A binder at this site on Peptidase S24 LexA-like protein, a bacterial target, faced a mixed chemical problem. Strand backbones offered hydrogen bonds, while the side chains around them set hydrophobic patches beside charged groups that are costly to bury without a partner.

Target sequence: MAKIFNYKRLKELMREKKIQQKHIMFYLAEKGVIYSDDGIKNWFRTDETQRRDPEMNTIKLLAEFFMVSIDELIIGSWAENIFPLRQIPIVGSASCGIPENNALQEANKYTYCNEQDWNEEVYAVIANGDSMAPTIEEGDEVMCDPRAEILDGDIVHYEINGECAIKTYKIDSKNKKILFIPINKSFKTKEFDENTNIRMVKVMDVRKSLKNNRKERLRALGFK

Starting minibinder, 88 residues: MTLKELAKELLKEIKEMDEKGISLEEIAEYTAERFRELIKEYEKEGINPKVNFAFPFPLPDGKTRIGIIYDKEEEEIEPSIYERRNRR

This is the structural model for those sequences.
Amino acid sequence: MAKIFNYKRLKELMREKKIQQKHIMFYLAEKGVIYSDDGIKNWFRTDETQRRDPEMNTIKLLAEFFMVSIDELIIGSWAENIFPLRQIPIVGSASCGIPENNALQEANKYTYCNEQDWNEEVYAVIANGDSMAPTIEEGDEVMCDPRAEILDGDIVHYEINGECAIKTYKIDSKNKKILFIPINKSFKTKEFDENTNIRMVKVMDVRKSLKNNRKERLRALGFK
Amino acid sequence: MTLKELAKELLKEIKEMDEKGISLEEIAEYTAERFRELIKEYEKEGINPKVNFAFPFPLPDGKTRIGIIYDKEEEEIEPSIYERRNRR
């Protein structure tokens, strides 16, 4: 098991509160946890190969004794809020408009995007309908970045005349048009003059949640 | 075992499973179950995670990732598949 105990922080706490190793031994013994003097000394060995972490229950008791959060006594593990994924707001369905500044601040639901793609304007919408199937299916979370440059052929979340959708953006230079093309060929492409003022946001990622709802998926497929 | 140690093991296992042609859904569910088992071990010690956390597991194609998200409010692991749609 990798070393996770923050023995340096424990040493600091002992100095600050003038606690000796024997006081810790006594407290642990009162809680039914027995350590020898040498057993405790092993927590502080500077050579990692010789150092031994206390058991997790013991770390909890140490946190109680010093009246600190257990997080202070654990180095860089589950207790740290270090996410390779960054939290972003879900602003509504894909039929909802591109968010204004305050809409992001009032979100009640959140999902996660890649840290590499994150900035404070990134948002998610929930896909609705079948126009981008099978690439994007109803219920998928669609991560959008207003700061990203949109290129010919990108998937975008766009808004015009109160209508909002996710489609493939295509420039038709020959006819001076902008096209919004569904992947599902059962749906029609929408065309606009190239000079039309259309708000568009680049789609970065699509997240398909596989929540532990296996039973619900099977039920939707007709099984019980 | 720590969450980071488990994540390191899973990176290797996920690549092997992908090479064997195991589906993304199966890989995601397997990954989620491994985290659920570790969290149950933590529950026995009374040290349940008190923060949200999330881990990405990139696949060799450079476009796909398995995502594991722990929601502290629901105390549940949510697996997901992330797919990049506009890589330029």
């Amino acid at each position: 098991m990798a070393k996770i105990f923050n023995y340096k922080r424990l040493k600091e706490l002992m100095r600050e509160k003038k606690i000796q190793q024997k006081h810790i031994m006594f407290y642990l013994a009162e809680k039914g946890v027995i350590y020898s003097d040498d057993g405790i000394k092993n927590w502080f060995r500077t050579d990692e190969t010789q150092r031994r972490d206390p058991e997790m229950n013991t770390i909890k008791l140490l946190a109680e004794f010093f009246m600190v959060s257990i997080d202070e006594l654990i180095i860089g593990s589950w207790a740290e809020n270090i996410f390779p994924l960054r939290q972003i707001p879900i602003v509504g369905s894909a039929s909802c408009g591109i968010p204004e500044n305050n809409a992001l601040q009032e979100a009640n639901k959140y999902t996660y995007c890649n840290e590499q793609d994150w900035n404070e304007e990134v948002y998610a919408v929930i896909a609705n309908g079948d126009s981008m199937a099978p690439t994007i299916e109803e219920g998928d979370e669609v991560m959008c970045d207003p700061r990203a440059e949109i290129l010919d052929g990108d998937i975008v979340h766009y808004e015009i005349n109160g209508e909002c959708a996710i489609k493939t953006y295509k420039i038709d230079s020959k006819n001076k048009k902008i096209l919004f093309i569904p992947i599902n060929k059962s749906f029609k492409t929408k065309e606009f003059d190239e000079n039309t003022n259309i708000r568009m946001v680049k789609v970065m990622d699509v997240r398909k949640s596989l929540k532990n709802n296996r039973k619900e998926r099977l039920r939707a497929l007709g099984f019980k | 075992m720590t969450l980071k140690e488990l994540a390191k093991e899973l990176l290797k296992e996920i690549k092997e499973m992908d090479e064997k042609g195991i589906s993304l859904e199966e890989i995601a569910e397997y990954t989620a179950e491994r985290f659920r088992e570790l969290i149950k071990e933590y529950e026995k010690e009374g040290i349940n995670p008190k923060v949200n956390f999330a881990f990405p597991f990139p696949l060799p194609d450079g476009k796909t990732r398995i995502g594991i998200i722990y929601d502290k409010e629901e105390e549940e692991i949510e697996p997901s598949i992330y797919e990049r749609r506009n890589r330029r």

All structures and outcomes were computed, with binding judged from modelled complexes rather than measured. Each design was compared with the reference, the best binder up to that point.

Predicted affinity following p.Lys50Trp and p.Asn52Phe turned out about unchanged, and neither edit was kept. In the binder loop before strand 1, Phe52 lay against target Tyr112, which asparagine had only grazed. Position 50 found no lasting partner as either lysine or tryptophan. The pose shifted and binder Glu78 lost its salt bridge to target Arg207, so losses elsewhere may have offset the aromatic contact.

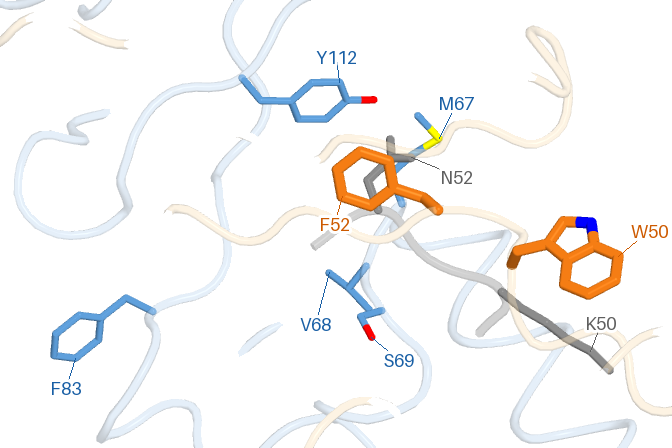
Edits p.Lys50Trp and p.Asn52Phe, with old side chains gray, new ones orange, and target residues, including Ser69, Phe83 and Tyr112, blue. Only one of the repeated predictions is pictured each time, with dashes for its possible hydrogen bonds; the text follows the consensus of the predictions, so the two can differ.

Following p.Pro56Glu, the target was predicted to be bound better than by the reference, and the edit was carried forward. Proline in binder strand 1 had rested on target Leu85. In a shifted pose, glutamate kept that contact, hydrogen-bonded to target Asn114 and paired its backbone with target Phe83. Proline lacks an amide hydrogen, so the gain may have owed as much to a backbone free to pair as to the new side chain.

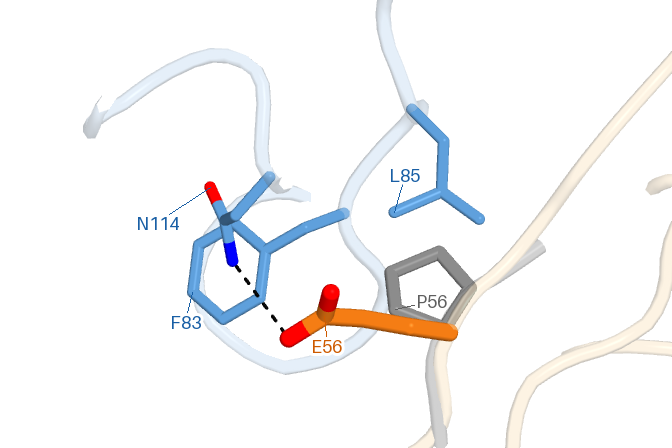
Edit p.Pro56Glu near target Phe83, Leu85 and Asn114, with the old binder laid onto the new pose.

Edited by p.Ile81Val, the binder was expected to hold the target less strongly. This strand 4 position kept its backbone hydrogen bond to target Lys208 but lost contact with target Leu210. Valine, one carbon smaller, probably could not reach the leucine, and isoleucine stayed.

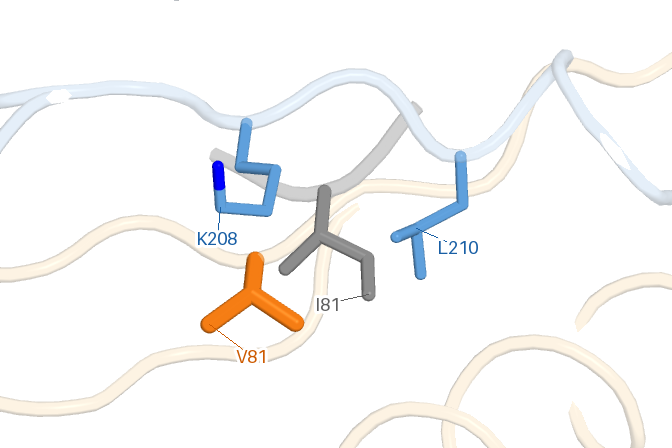
Edit p.Ile81Val beside target Lys208 and Leu210.

Engineered into the reference, p.Phe57Trp and p.Arg85Tyr tightened predicted binding, and both were kept. In binder strand 4, Tyr85 preserved the backbone pairing with target Met204 and traded a hydrogen bond to target Thr135 for contact with target Ile155, a plausible partner for a ring. In strand 1, Trp57 only brushed target Asn81, whereas phenylalanine had leaned on target Ile82. The pose moved, leaving binder Glu56 paired with target Asn81 instead of Phe83. This design alone could not apportion the credit.

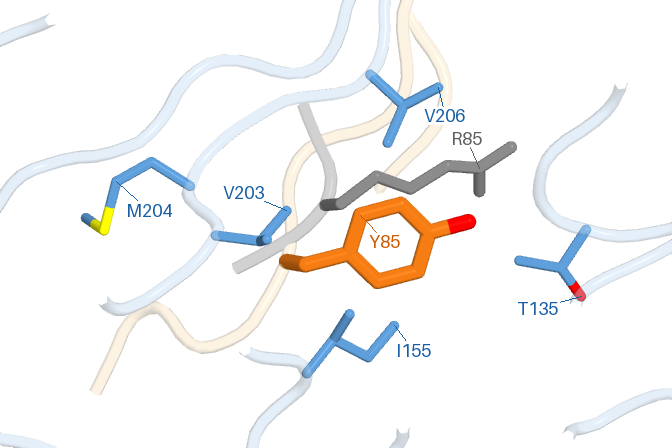
Edit p.Arg85Tyr among target Thr135, Ile155, Val203, Met204 and Val206.

Against the reference, p.Val51Ser was modelled as roughly equivalent and was not adopted. Valine in the binder loop had touched target Trp78, while the small, polar serine made no steady contact. That hydrophobic contact was apparently dispensable, or was compensated by changes such as a restored salt bridge from binder Arg65 to target Asp205.

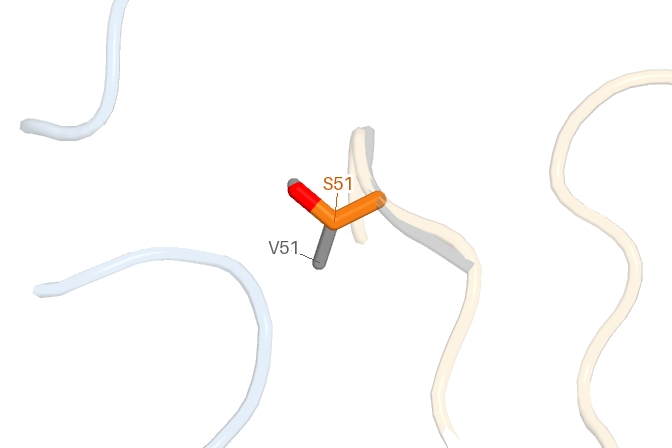
Edit p.Val51Ser, with the old binder laid onto the new pose and no target residue near enough to draw.

With p.Pro58Glu in place, the reference remained by far the better predicted binder. Proline in binder strand 1 had scarcely met target Asn81, whereas glutamate paired with its backbone and also touched target Phe83. However, the pose shifted and binder Glu56 returned to pairing with target Phe83. Proline may have held the strand in an alignment worth more than these added contacts.

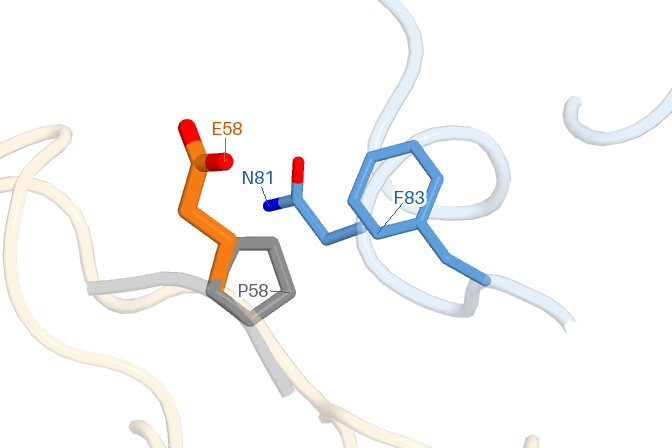
Edit p.Pro58Glu near target Asn81 and Phe83, with the old binder laid onto the new pose.

Computed affinity following p.Glu56Gly and p.Ser80Thr turned out lower, and both were dropped. Binder Thr80, in strand 4, gained a hydrogen bond to target Arg207. Binder Gly56 lost the backbone bonds to target Asn81 and the contact with target Phe83, and the pose changed. Flexible glycine plausibly loosened strand 1, although neither edit was tested alone.

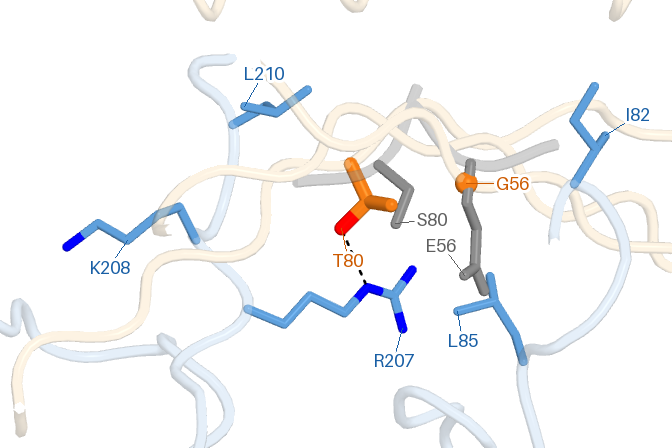
Edits p.Glu56Gly and p.Ser80Thr near target Ile82, Leu85 and Arg207, with the old binder laid onto the new pose.

Following p.Arg84Leu, the target was predicted to be bound about as well as by the reference, which stood. This strand 4 position exchanged a salt bridge with target Asp117 for contact with target Asp205, while binder Arg65 regained its bridge to that same Asp205. One ion pair may have substituted for another.

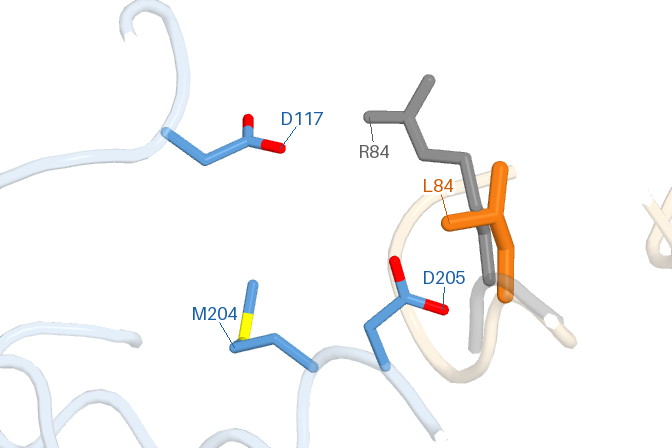
Edit p.Arg84Leu beside target Asp117, Met204 and Asp205.

Edited by p.Gly46Leu, the binder was expected to bind less strongly, so glycine stayed. Leucine reached target Ile70 from a loop position that had only skimmed target Met67. Elsewhere, new contacts formed, but binder Ala7 and Leu11 parted from target Ile82 and Asn81. The loop may have needed glycine's backbone freedom, though the contacts did not settle the cause.

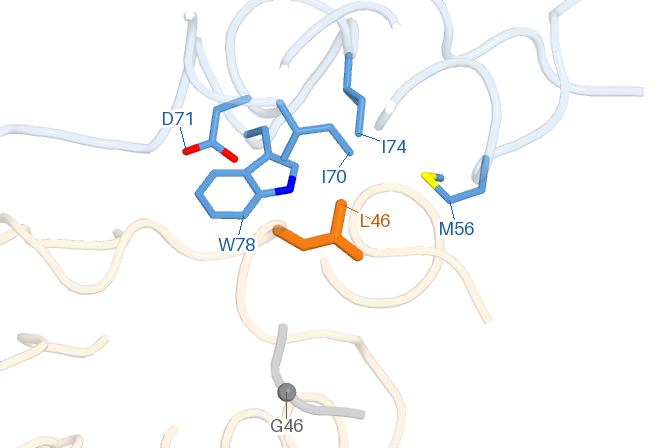
Edit p.Gly46Leu near target Ile70, Ile74 and Trp78, with the old binder laid onto the new pose.

Introduced into the reference, p.Pro49Arg loosened modelled binding and was set aside. Proline in the same binder loop had sat at the fringe of target Ser69 and Glu72. Arginine formed a salt bridge with target Asp71, but binder Leu3 and Tyr42 lost their hydrogen bonds to that residue. The new pair may have displaced existing partners at a net cost.

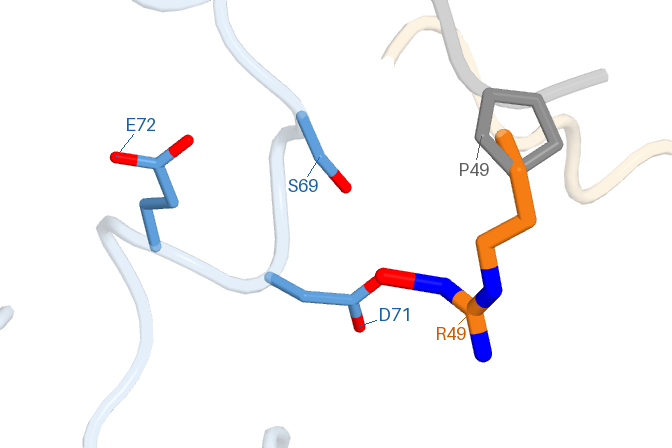
Edit p.Pro49Arg beside target Ser69, Asp71 and Glu72.

Against the reference, p.Asp71Phe with p.Glu83Leu was predicted to be weaker, and neither was retained. In binder strand 3, Phe71 still touched target Tyr112 but could not reproduce aspartate's hydrogen bond to it. In strand 4, Leu83 kept the backbone pairing with target Val206. The lost polar bond was a plausible cause, but the paired edits left this unresolved.

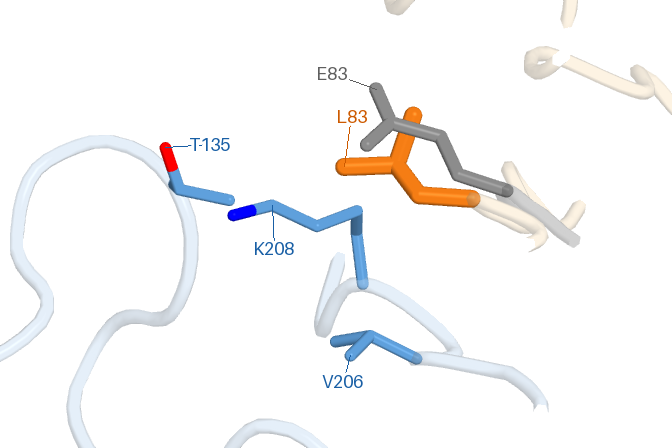
Edit p.Glu83Leu near target Thr135, Val206 and Lys208.

Once p.Asn86Glu went ahead, the reference was outperformed in predicted binding, and this design replaced it. In the binder loop after strand 4, glutamate kept only the backbone hydrogen bond to target Lys202, giving up asparagine's bonds to target Ile155 and Val203. Neighbouring binder Tyr85, however, gained contact with target Val203 and Met204. Releasing the loop may have let the ring settle more fully.

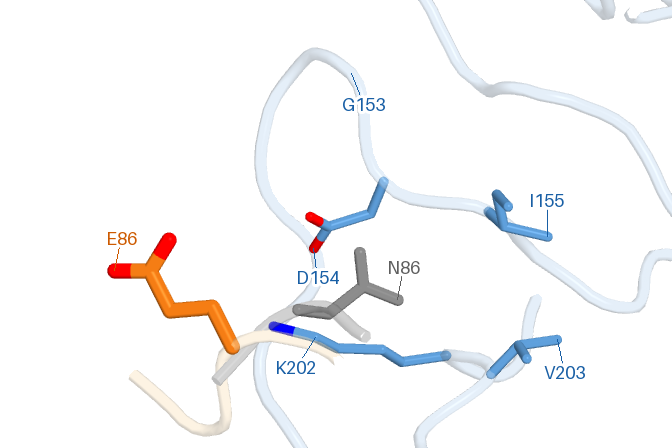
Edit p.Asn86Glu among target Asp154, Ile155, Lys202 and Val203.

Predicted affinity following the reversion p.Tyr85Arg turned out lower, so tyrosine stayed. Arginine maintained the backbone pairing with target Met204 but lost target Ile155 and Asp205, and binder Arg87 lost its salt bridge to target Asp117. This isolated a benefit of tyrosine in this background, probably because a broad ring covered the largely hydrophobic patch better than a flexible, charged chain.

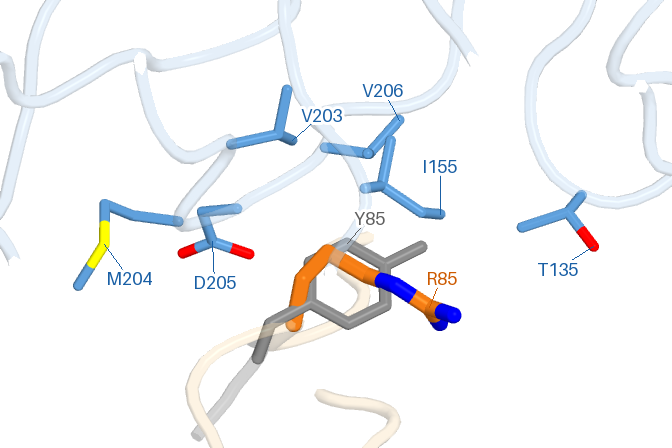
Edit p.Tyr85Arg among target Ile155, Val203, Met204, Asp205 and Val206.

Following p.Trp57Phe and p.Pro58Glu, the target was predicted to be bound far worse than by the reference, and both were discarded. Binder Phe57 recovered contact with target Ile82, and binder Glu58 again paired with target Asn81. The pose shifted, with binder Ala54 pairing to target Leu85 rather than Phe83, again suggesting that strand 1 had slipped along its partner.

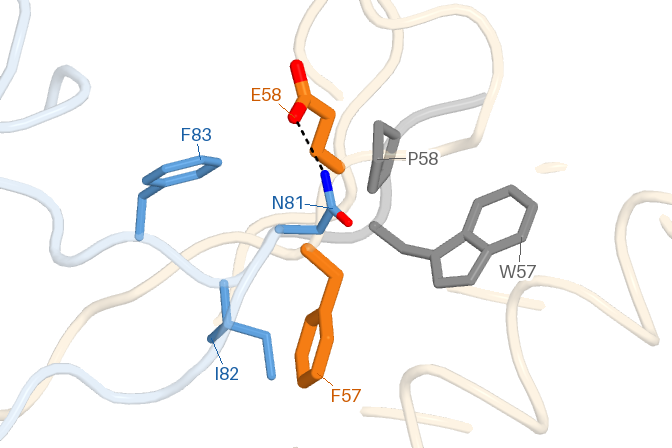
Edits p.Trp57Phe and p.Pro58Glu beside target Asn81, Ile82 and Phe83.

Edited by p.Pro58Glu alone, the current reference was expected to bind far less strongly, and proline stayed. Proline had made only glancing contact with target Asn81, and the glutamate design could not be placed reliably enough to read its contacts. This edit was therefore sufficient for a large predicted loss without any change at binder position 57.

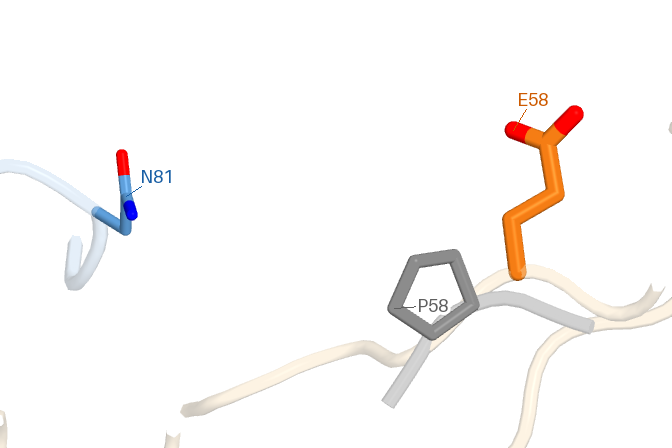
Edit p.Pro58Glu beside target Asn81.

Built into the reference, p.Lys4Arg roughly preserved computed binding and was not taken up. Both side chains lay against target Ala79 from binder helix 1, consistent with one long, positive residue serving as well as the other.

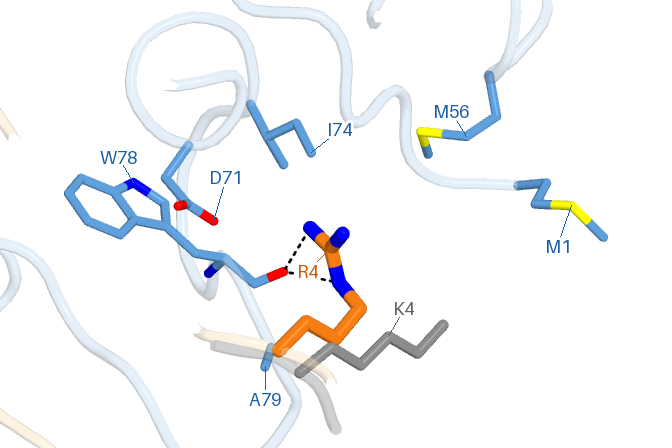
Edit p.Lys4Arg near target Asp71, Trp78 and Ala79.

The best design overall carried p.Pro56Glu, p.Phe57Trp, p.Arg85Tyr and p.Asn86Glu. It was predicted to bind far better than the start, with a confidently modelled interface.

Final sequence: MTLKELAKELLKEIKEMDEKGISLEEIAEYTAERFRELIKEYEKEGINPKVNFAFEWPLPDGKTRIGIIYDKEEEEIEPSIYERYERR

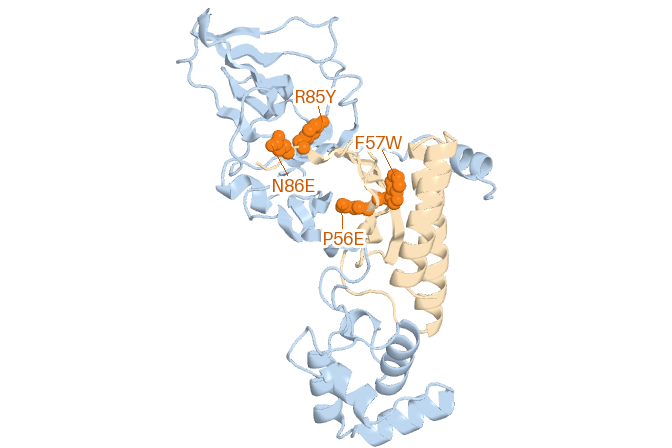
The whole final complex, with the target pale blue, the binder pale orange and side chains that differ from the start as orange spheres.

The predictions favored a binder that paired its backbone with two stretches of the target. Binder Asn52, Ala54 and Glu56 ran along target Leu85, Phe83 and Asn81, while binder Ile81, Glu83 and Tyr85 ran along target Lys208, Val206 and Met204. Around them, binder Glu29 formed salt bridges with target Arg214 and Arg217, and binder Arg84, Arg87 and Arg88 met target carboxylates.

On the binder, the preferred side chains were glutamate over proline at 56, proline at 58, a hydrophobe with isoleucine's reach at 81, tyrosine's ring at 85 and glutamate over asparagine at 86. Trp57 was never shown to help on its own, and positions 4, 50, 51, 52 and 84 tolerated the edits tried. The predictions argued most strongly against glutamate at 58, and also against leucine at 46 and arginine at 49, even where these added local contacts. Glycine at 56 and phenylalanine at 71 remained suspect, though only on the evidence of paired edits.